The starting design is an 88-residue helical minibinder set against a DUF6439 family protein from an unclassified Synechococcus. All structures and binding changes described here are computed predictions, not laboratory measurements.

Target sequence: MSTLQQWPEASRASAESLHRLLTIDNRNWHAQKSQPQRRGAEQLAAALVQLLDPSNPPNAPLSTQQRQDAIALLESALGWLRGELKDPGCPSHGH

Starting design: QSLLKFTYSSIIKMFDRLEKALENTKSPHLQRTLAEAQFRRMLKKASSKELKEAIITMYAEHDENYDEDVLSLIKKLKKYAKKLAKKQ

Computed backbone of the complex, before any changes:
């Protein structure tokens, strides 16, 4: 690798805008927080925001923290889409 | 006993990393999404039942207090984990 490259200029801003549009409004949180497609899409958009960070050139390795954050978001998105995260996962659930 | 202290030290280190990641994030919306994903990852990597239960309890408090600033919640959880480590 001879020269660090950059992501397309507006790519991160577009991903941030998409994630904001997909974020659940606080007023709707409890009604919508367990909808698998909604949560999966939100987390995929968030993963794009992490990957498109200007500090992460497309032709260089991610930092350890940035890689782990992106992986966590992708794992969560996949868990929602597979139906593995259908419960909110809180102690009050097991009353 | 030294295993329990090591376990709580690992929790504190995980919360330090999460706090740092959230402080570098400018969007409260992204902070919430990232924190939830990282809590789930912490559960997947947790080495003991006690650690898993502590993370689940902390996560449930976040979910029930949806108006609370996520960074503030993480700081509270880190302080709580430090108290547990001292009890060992």
């Amino acid at each position: 690798m001879s020269t660090l490259q950059q992501w397309p200029e507006a790519s991160r801003a577009s991903a941030e805008s998409l994630h904001r549009l997909l974020t659940i409004d606080n007023r709707n949180w409890h009604a919508q927080k367990s909808q698998p497609q909604r949560r999966g899409a939100e987390q995929l958009a968030a993963a794009l925001v992490q990957l498109l960070d200007p500090s992460n050139p497309p032709n260089a390795p991610l930092s350890t923290q940035q890689r782990q954050d992106a992986i966590a978001l992708l794992e969560s998105a996949l868990g929602w889409l597979r139906g593995e995260l259908k419960d909110p996962g809180c102690p009050s659930h097991g009353h | 006993q030294s295993l329990l202290k090591f376990t709580y030290s690992s929790i504190i280190k995980m919360f330090d990393r999460l706090e740092k990641a959230l402080e570098n994030t400018k969007s409260p919306h992204l902070q919430r999404t990232l924190a939830e994903a990282q809590f789930r990852r912490m559960l997947k990597k947790a080495s003991s039942k006690e650690l898993k239960e502590a993370i689940i309890t902390m996560y449930a408090e976040h979910d029930e207090n949806y108006d609370e600033d996520v960074l503030s919640l993480i700081k509270k959880l880190k302080k709580y984990a430090k108290k547990l480590a001292k009890k060992q």

Binder helix 2 supplies most of the interface. Its L30, L34 and A37 cover a largely nonpolar patch that includes target A46, V49, A72 and L73. Alongside, binder T33 hydrogen-bonds to target H19 and E42, and binder E36 pairs with target R39. Helix 1 rests near target Q65, while the end of helix 3 and the following loop reach target N26, W29 and K33.

Each mutant is made from the best design so far, called the parent, and compared with it. Mutations always refer to the binder.

## Mutant 1: A21K

A21, on binder helix 1, lies against target Q65. The prediction for A21K is that binding is up.

The lysine forms a salt bridge with target D69 and a hydrogen bond to target Q50. Its length and positive charge probably engage polar partners that alanine cannot reach. A21K is carried forward.

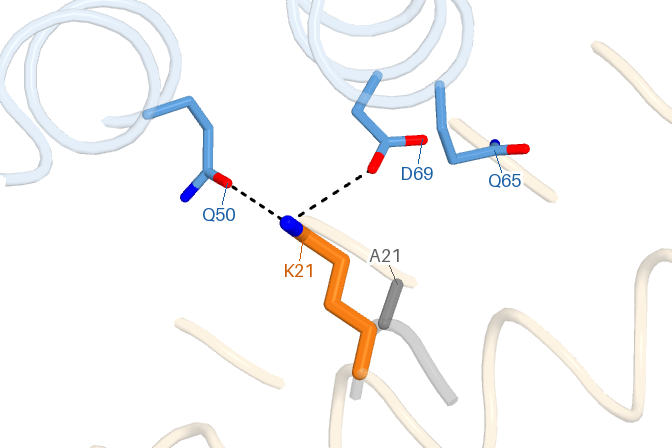
A21K beside target Q50, Q65 and D69, with the old side chain gray, the new one orange and target residues blue. Here and below, any dashes link polar atoms that lie close in one sampled model; the text goes by what most predictions agree on, which may be fewer bonds.

## Mutant 2: Y59I

Y59, on binder helix 3, only grazes target P88. The modeled complex suggests that Y59I leaves binding about where the parent has it.

Isoleucine settles more closely against the proline, and binder D67 gains a hydrogen bond to target N26, but neither appears to add much. The parent stays.

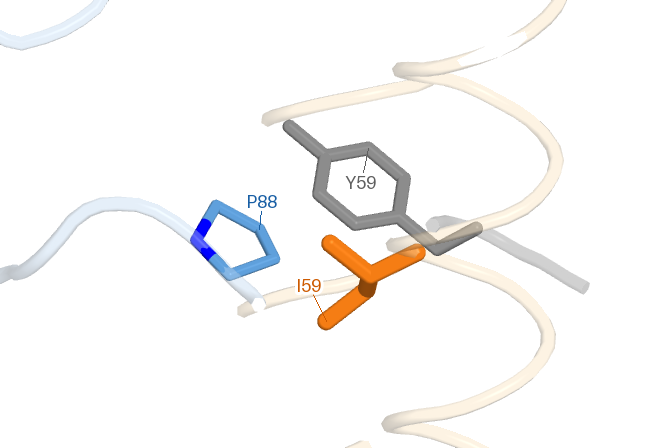
Y59I next to target P88.

## Mutant 3: Q38N+E64F+D67N

These binder residues make only glancing contacts: Q38 on helix 2 with target D69 and A72, E64 on helix 3 with target H30, and D67 in the loop with target N26. Q38N+E64F+D67N reads as a predicted loss for binding.

Binder N67 hydrogen-bonds to target N26, but N38 remains marginal and F64 finds no lasting partner. The whole binder shifts, bringing its R40 near the like-charged target R39 and costing its D63 contacts with target W29. That rearrangement may explain the loss, though no single mutation can be blamed.

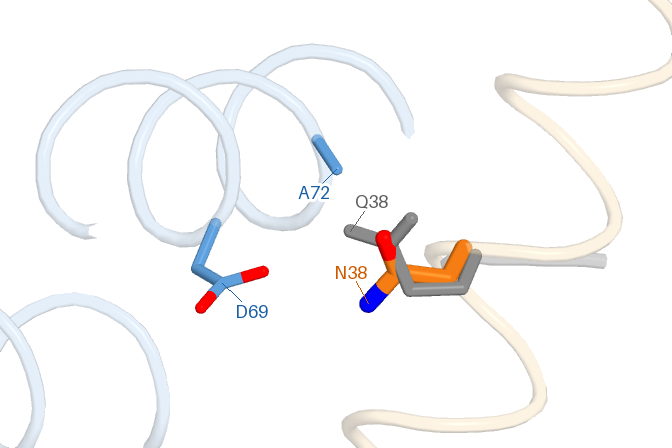
Q38N with target D69 and A72.

## Mutant 4: K21L

The parent's K21 bonds to target Q50 and D69. When the binder is changed by K21L, predicted binding is impaired.

Leucine merely brushes those residues, and its side chain can form neither a hydrogen bond nor a salt bridge. This suggests that lysine's advantage comes from its charged tip more than its bulk. K21 stays.

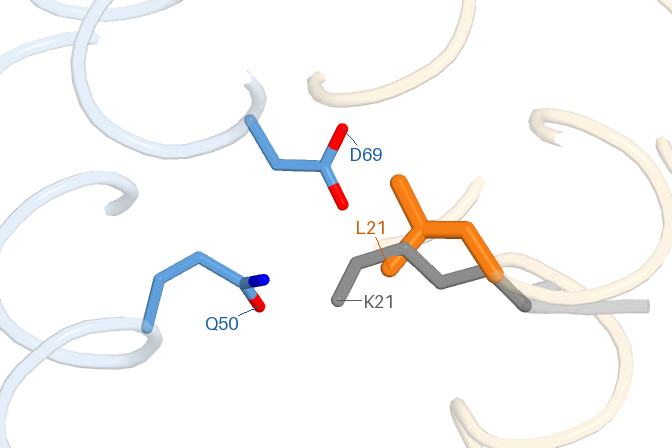
K21L with target Q50 and D69.

## Mutant 5: R40I

R40, on binder helix 2, leans against target L85. As a result of R40I, predicted affinity is essentially neither gained nor lost.

Isoleucine keeps the contact with target L85, so it probably stands in for the hydrocarbon stem of arginine. The positive charge seems dispensable here. The parent is unchanged.

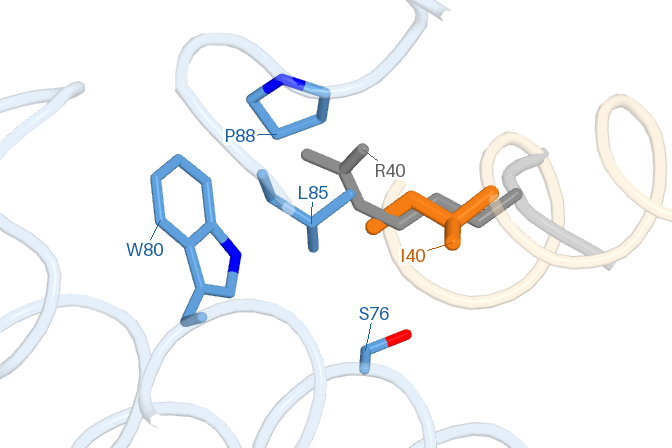
R40I among target S76, W80, L85 and P88.

## Mutant 6: K21M+D63E+E64D

Binder K21 engages target Q50 and D69. On helix 3, D63 bonds to target W29 and K33, while E64 skims target H30. Swap in K21M+D63E+E64D and the design is expected to be a weaker binder.

M21 touches target D69 without lysine's polar bonds. E63 keeps the salt bridge to target K33 but stops hydrogen-bonding to target W29, and D64 has no stable contact. Given K21L, losing the lysine is a plausible cause, although the other mutations may contribute.

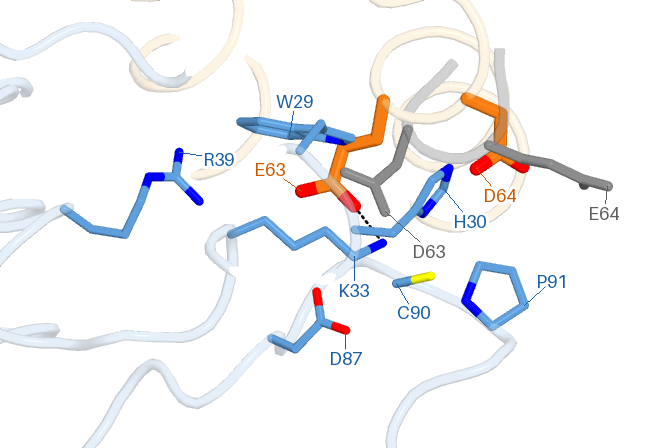
D63E+E64D with nearby target residues, including W29, H30 and K33.

## Mutant 7: T33S+R40N+K44R

All three sites lie on binder helix 2. T33 bonds to target H19 and E42 and touches target Q43 and A46, R40 meets target L85, and K44 hardly reaches target E75. The computed call for T33S+R40N+K44R is that binding is sharply up.

S33 keeps threonine's hydrogen bonds with less bulk. N40 adds a hydrogen bond to target S76 while staying against target L85, and R44 forms a salt bridge with target E75. Better polar pairing along the helix is a likely reason, but the credit cannot be divided. This mutant becomes the parent.

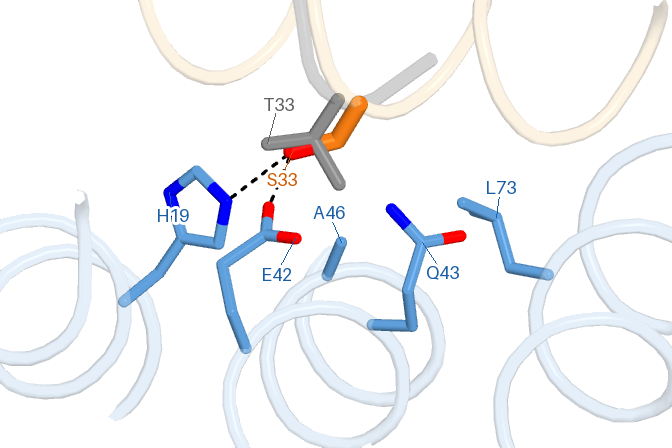
T33S among target H19, E42, Q43, A46 and L73.

## Mutant 8: K21Q+A37I+Y59F

In the new parent, K21 bonds to target Q50 and D69, A37 sits against target A72 and L73, and Y59 rests on target P88. The modeled complex suggests that K21Q+A37I+Y59F greatly loosens binding.

Q21 hydrogen-bonds to target D69 but cannot form a salt bridge, I37 keeps alanine's neighbors, and F59 leaves the proline. Binder N40 also loses target S76 and L85, perhaps because the bulkier I37 props the helix away. That and the missing charge could both matter, but neither is isolated.

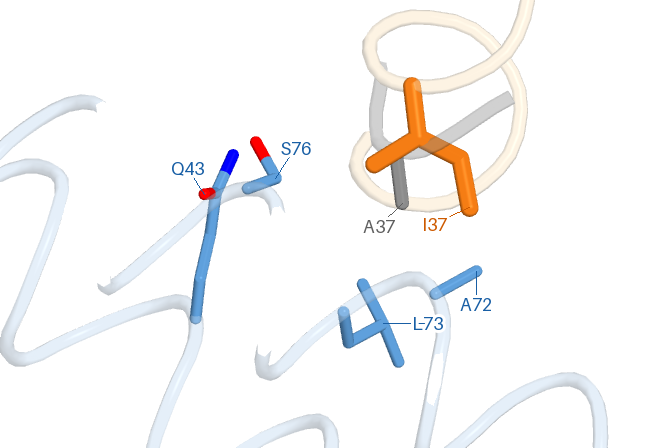
A37I among target Q43, A72, L73 and S76.

## Mutant 9: R32Y

R32, on binder helix 2, hydrogen-bonds to the backbone of target I24 and lies along target W29. R32Y comes out as a loss for predicted binding.

Tyrosine preserves the contact with the tryptophan but not the backbone bond. Arginine's long, flexible hydrogen-bond donor probably suits this target loop better, and a new bond from binder Y66 to the backbone of target N26 does not compensate.

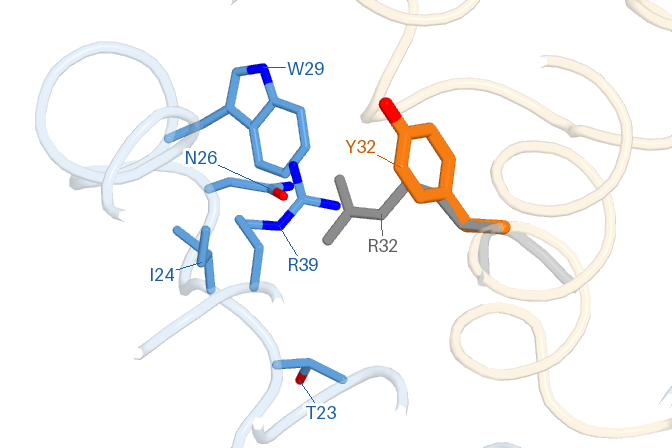
R32Y with target T23, I24, N26, W29 and R39.

## Mutant 10: D63S

Binder D63 touches target W29 and P88, makes a backbone hydrogen bond with that tryptophan, and sits near the like-charged target D87. What follows from D63S is a predicted impairment of binding.

Serine keeps the backbone bond, removes the charge conflict and hydrogen-bonds to target K33. However, it no longer fits against target W29 and P88, and binder R32 also loses the tryptophan. The lost packing seems to outweigh the electrostatic relief.

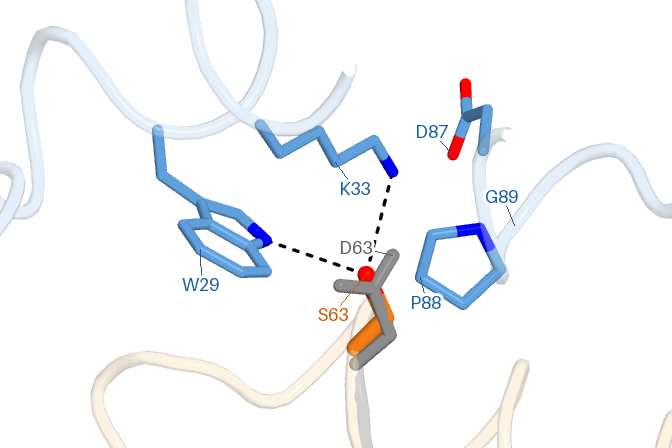
D63S with target W29, K33, D87, P88 and G89.

## Mutant 11: E36R+Q38E+E64P

Binder E36 pairs with target R39 while lying close to target E42. Binder Q38 brushes target D69 and A72, and binder E64 skims target H30 and G89. With E36R+Q38E+E64P, a great deal of predicted affinity is lost.

R36 reaches target W29 but puts a positive charge beside target R39. E38 and P64 make no lasting contact, and binder K21, L30 and R32 each lose an interaction. Charge repulsion and a proline distorting helix 3 are both possible causes, which this mutant cannot separate.

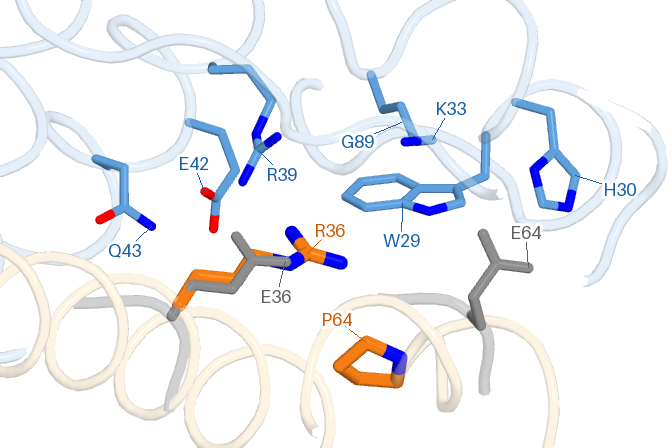
E36R+E64P with nearby target residues, including W29, H30, R39 and E42.

## Mutant 12: A60F

A60, on binder helix 3, sits just within reach of target P88. Swap in A60F and the modeled design ends up a weaker binder.

The ring makes fuller contact with the proline, but binder D63 loses its backbone hydrogen bond with target W29. A large side chain here may unseat the end of helix 3.

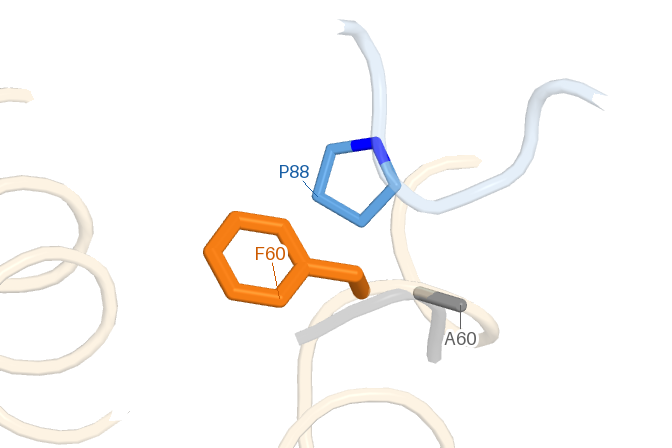
A60F next to target P88.

## Mutant 13: R17K+H29E+L30F

R17, on binder helix 1, grazes target Q65. On helix 2, H29 meets target T23, and L30 nestles among target H19, A46 and V49. The prediction for R17K+H29E+L30F is that binding is down.

K17 has no stable partner, and E29 still meets target T23. F30 trades target H19 for target Q50 and L73, while binder K21 loses its hydrogen bond to that glutamine. The ring may intrude on the lysine's site, although the other mutations could share responsibility.

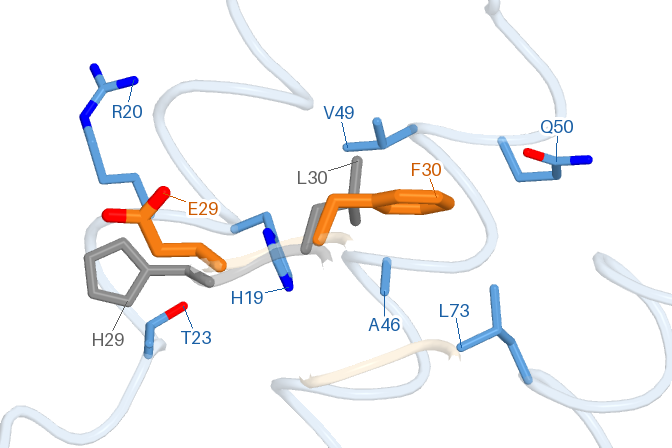
H29E+L30F with nearby target residues, including T23, A46, V49, Q50 and L73.

## Mutant 14: R32I

The parent's R32 holds the backbone of target I24 and the side of target W29. The modeled complex suggests that R32I loosens binding severely.

Isoleucine maintains neither contact. Tyrosine, which keeps the tryptophan contact, costs less, so both reach and hydrogen bonding probably count at this position. R32 stays.

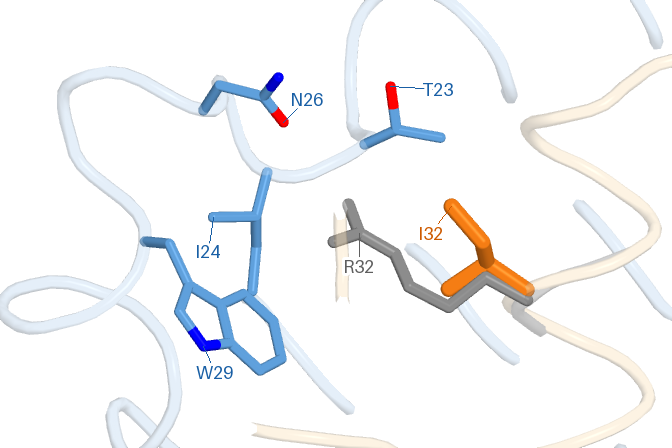
R32I with target T23, I24, N26 and W29.

## Mutant 15: D67G

D67, in the loop after binder helix 3, lightly touches target N26. D67G reads as a large gain for predicted binding.

Glycine is just as peripheral, so local contacts do not explain the result. On helix 2, binder S33 gains a backbone hydrogen bond with target Q43, and binder E36 meets that glutamine and bonds to target W80, although binder R32 slips off target W29. A more flexible, less acidic loop may let the binder settle better. D67G is carried forward.

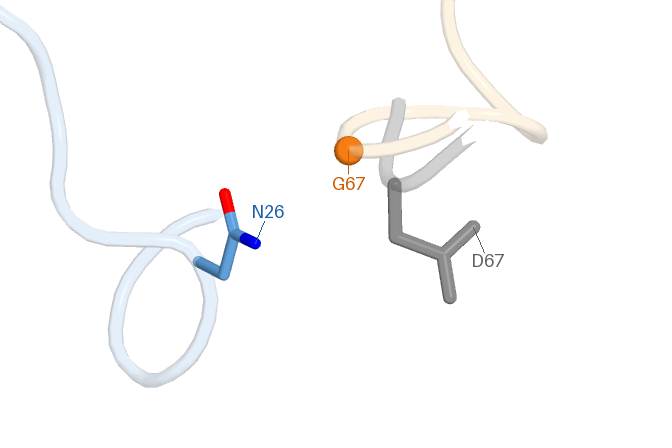
D67G next to target N26.

## Mutant 16: R17A+E36R+I56L

Binder R17 grazes target Q65, binder E36 now engages target R39, Q43 and W80, and I56 on helix 3 touches target H93. The change to R17A+E36R+I56L has little net effect on predicted binding.

A17 stays marginal, L56 moves to target P88, and R36 gives up glutamate's bonds to lie against target W29, near the like-charged target R39. Either the salt bridge is dispensable or the new contacts offset it. This also cautions against blaming E36R alone for mutant 11. The parent stays.

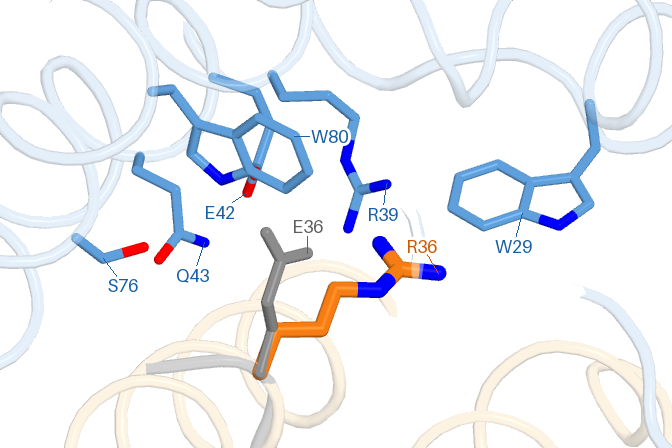
E36R among target W29, R39, E42, Q43, S76 and W80.

## Mutant 17: S33E

Binder S33 hydrogen-bonds to target H19 and E42 and has a backbone bond with target Q43. As a result of S33E, computed affinity falls steeply.

Glutamate bonds to target Q43 but loses serine's other hydrogen bonds and presses a negative charge against target E42. Binder L30 also loses target V49. Repulsion and crowding in a tight polar site are the likely reasons.

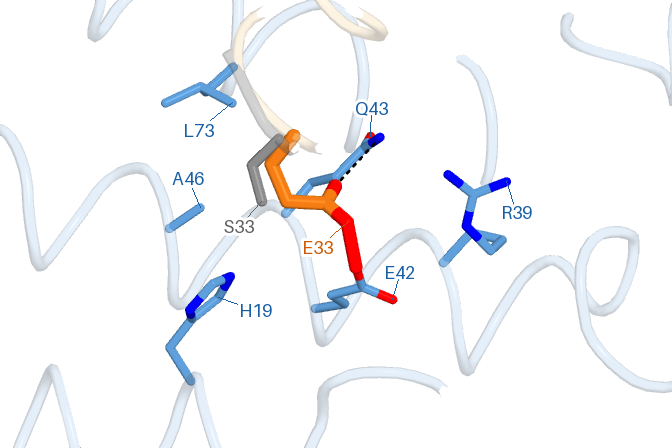
S33E among target H19, R39, E42, Q43, A46 and L73.

## Mutant 18: L30T

Binder L30 covers target A46 and V49. Swap in L30T and the design is predicted to be a far weaker binder.

Threonine only skims target H19, V49 and Q50, and binder S33 and E36 lose their hold on target Q43. A short, polar side chain probably leaves the hydrophobic patch unfilled and loosens helix 2.

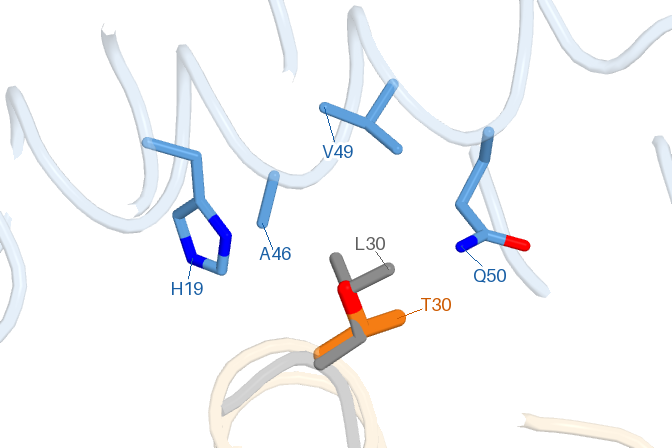
L30T with target H19, A46, V49 and Q50.

## Mutant 19: A60I

In this parent, A60 rests directly on target P88. The computed call for A60I is that binding is down.

Isoleucine keeps that contact, but binder I56 leaves target H93, and binder S33 and E36 lose target Q43. As with phenylalanine, extra bulk seems to disturb the seating elsewhere. A60 stays.

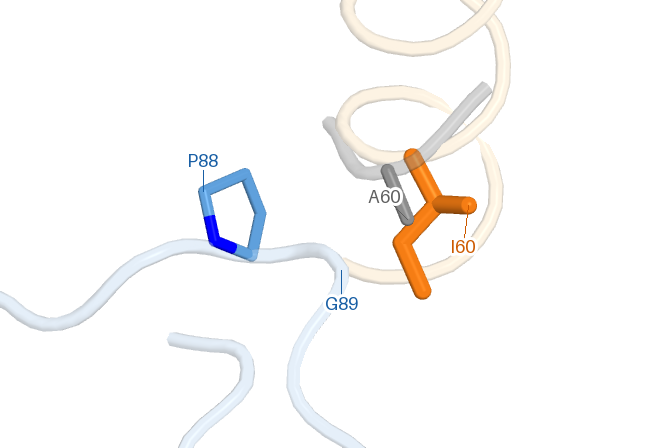
A60I with target P88 and G89.

## The final design

The best design is mutant 15, which carries A21K+T33S+R40N+K44R+D67G relative to the start. It is predicted to bind far better than the starting design, and its interface is modeled with confidence.

Final sequence: QSLLKFTYSSIIKMFDRLEKKLENTKSPHLQRSLAEAQFNRMLRKASSKELKEAIITMYAEHDENYGEDVLSLIKKLKKYAKKLAKKQ

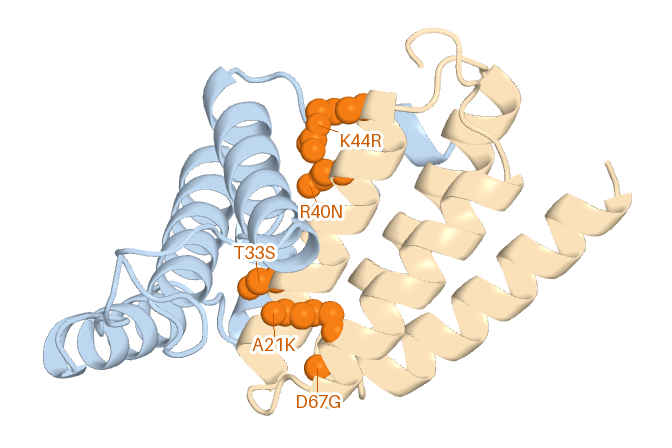
The final complex, with the target pale blue, the binder pale orange and the side chains that differ from the start as orange spheres.

## What the target wants

The predictions favor a binder whose helix 2 combines closely fitted nonpolar contacts with polar bonds. Leucine at binder position 30 covers target A46 and V49, arginine at 32 suits the target loop around I24, and a small hydroxyl side chain at 33 fits target H19 and E42. Binder N40 and R44, facing target S76 and E75, are favored as a group with S33. On helix 1, position 21 does best with lysine reaching target D69 and Q50.

Further along the binder, the models prefer alanine at 60 against target P88, aspartate at 63 against target W29, and glycine at loop position 67. Position 59 is more tolerant, and the evidence at 36 is mixed.

The changes to avoid, on these predictions, are an uncharged residue at binder position 21, a short polar one at 30, loss of arginine at 32, an acid at 33, added bulk at 60 and a shorter side chain at 63. Larger residues at 30 and 37 and proline at 64 are also suspect, though they appear only alongside other mutations.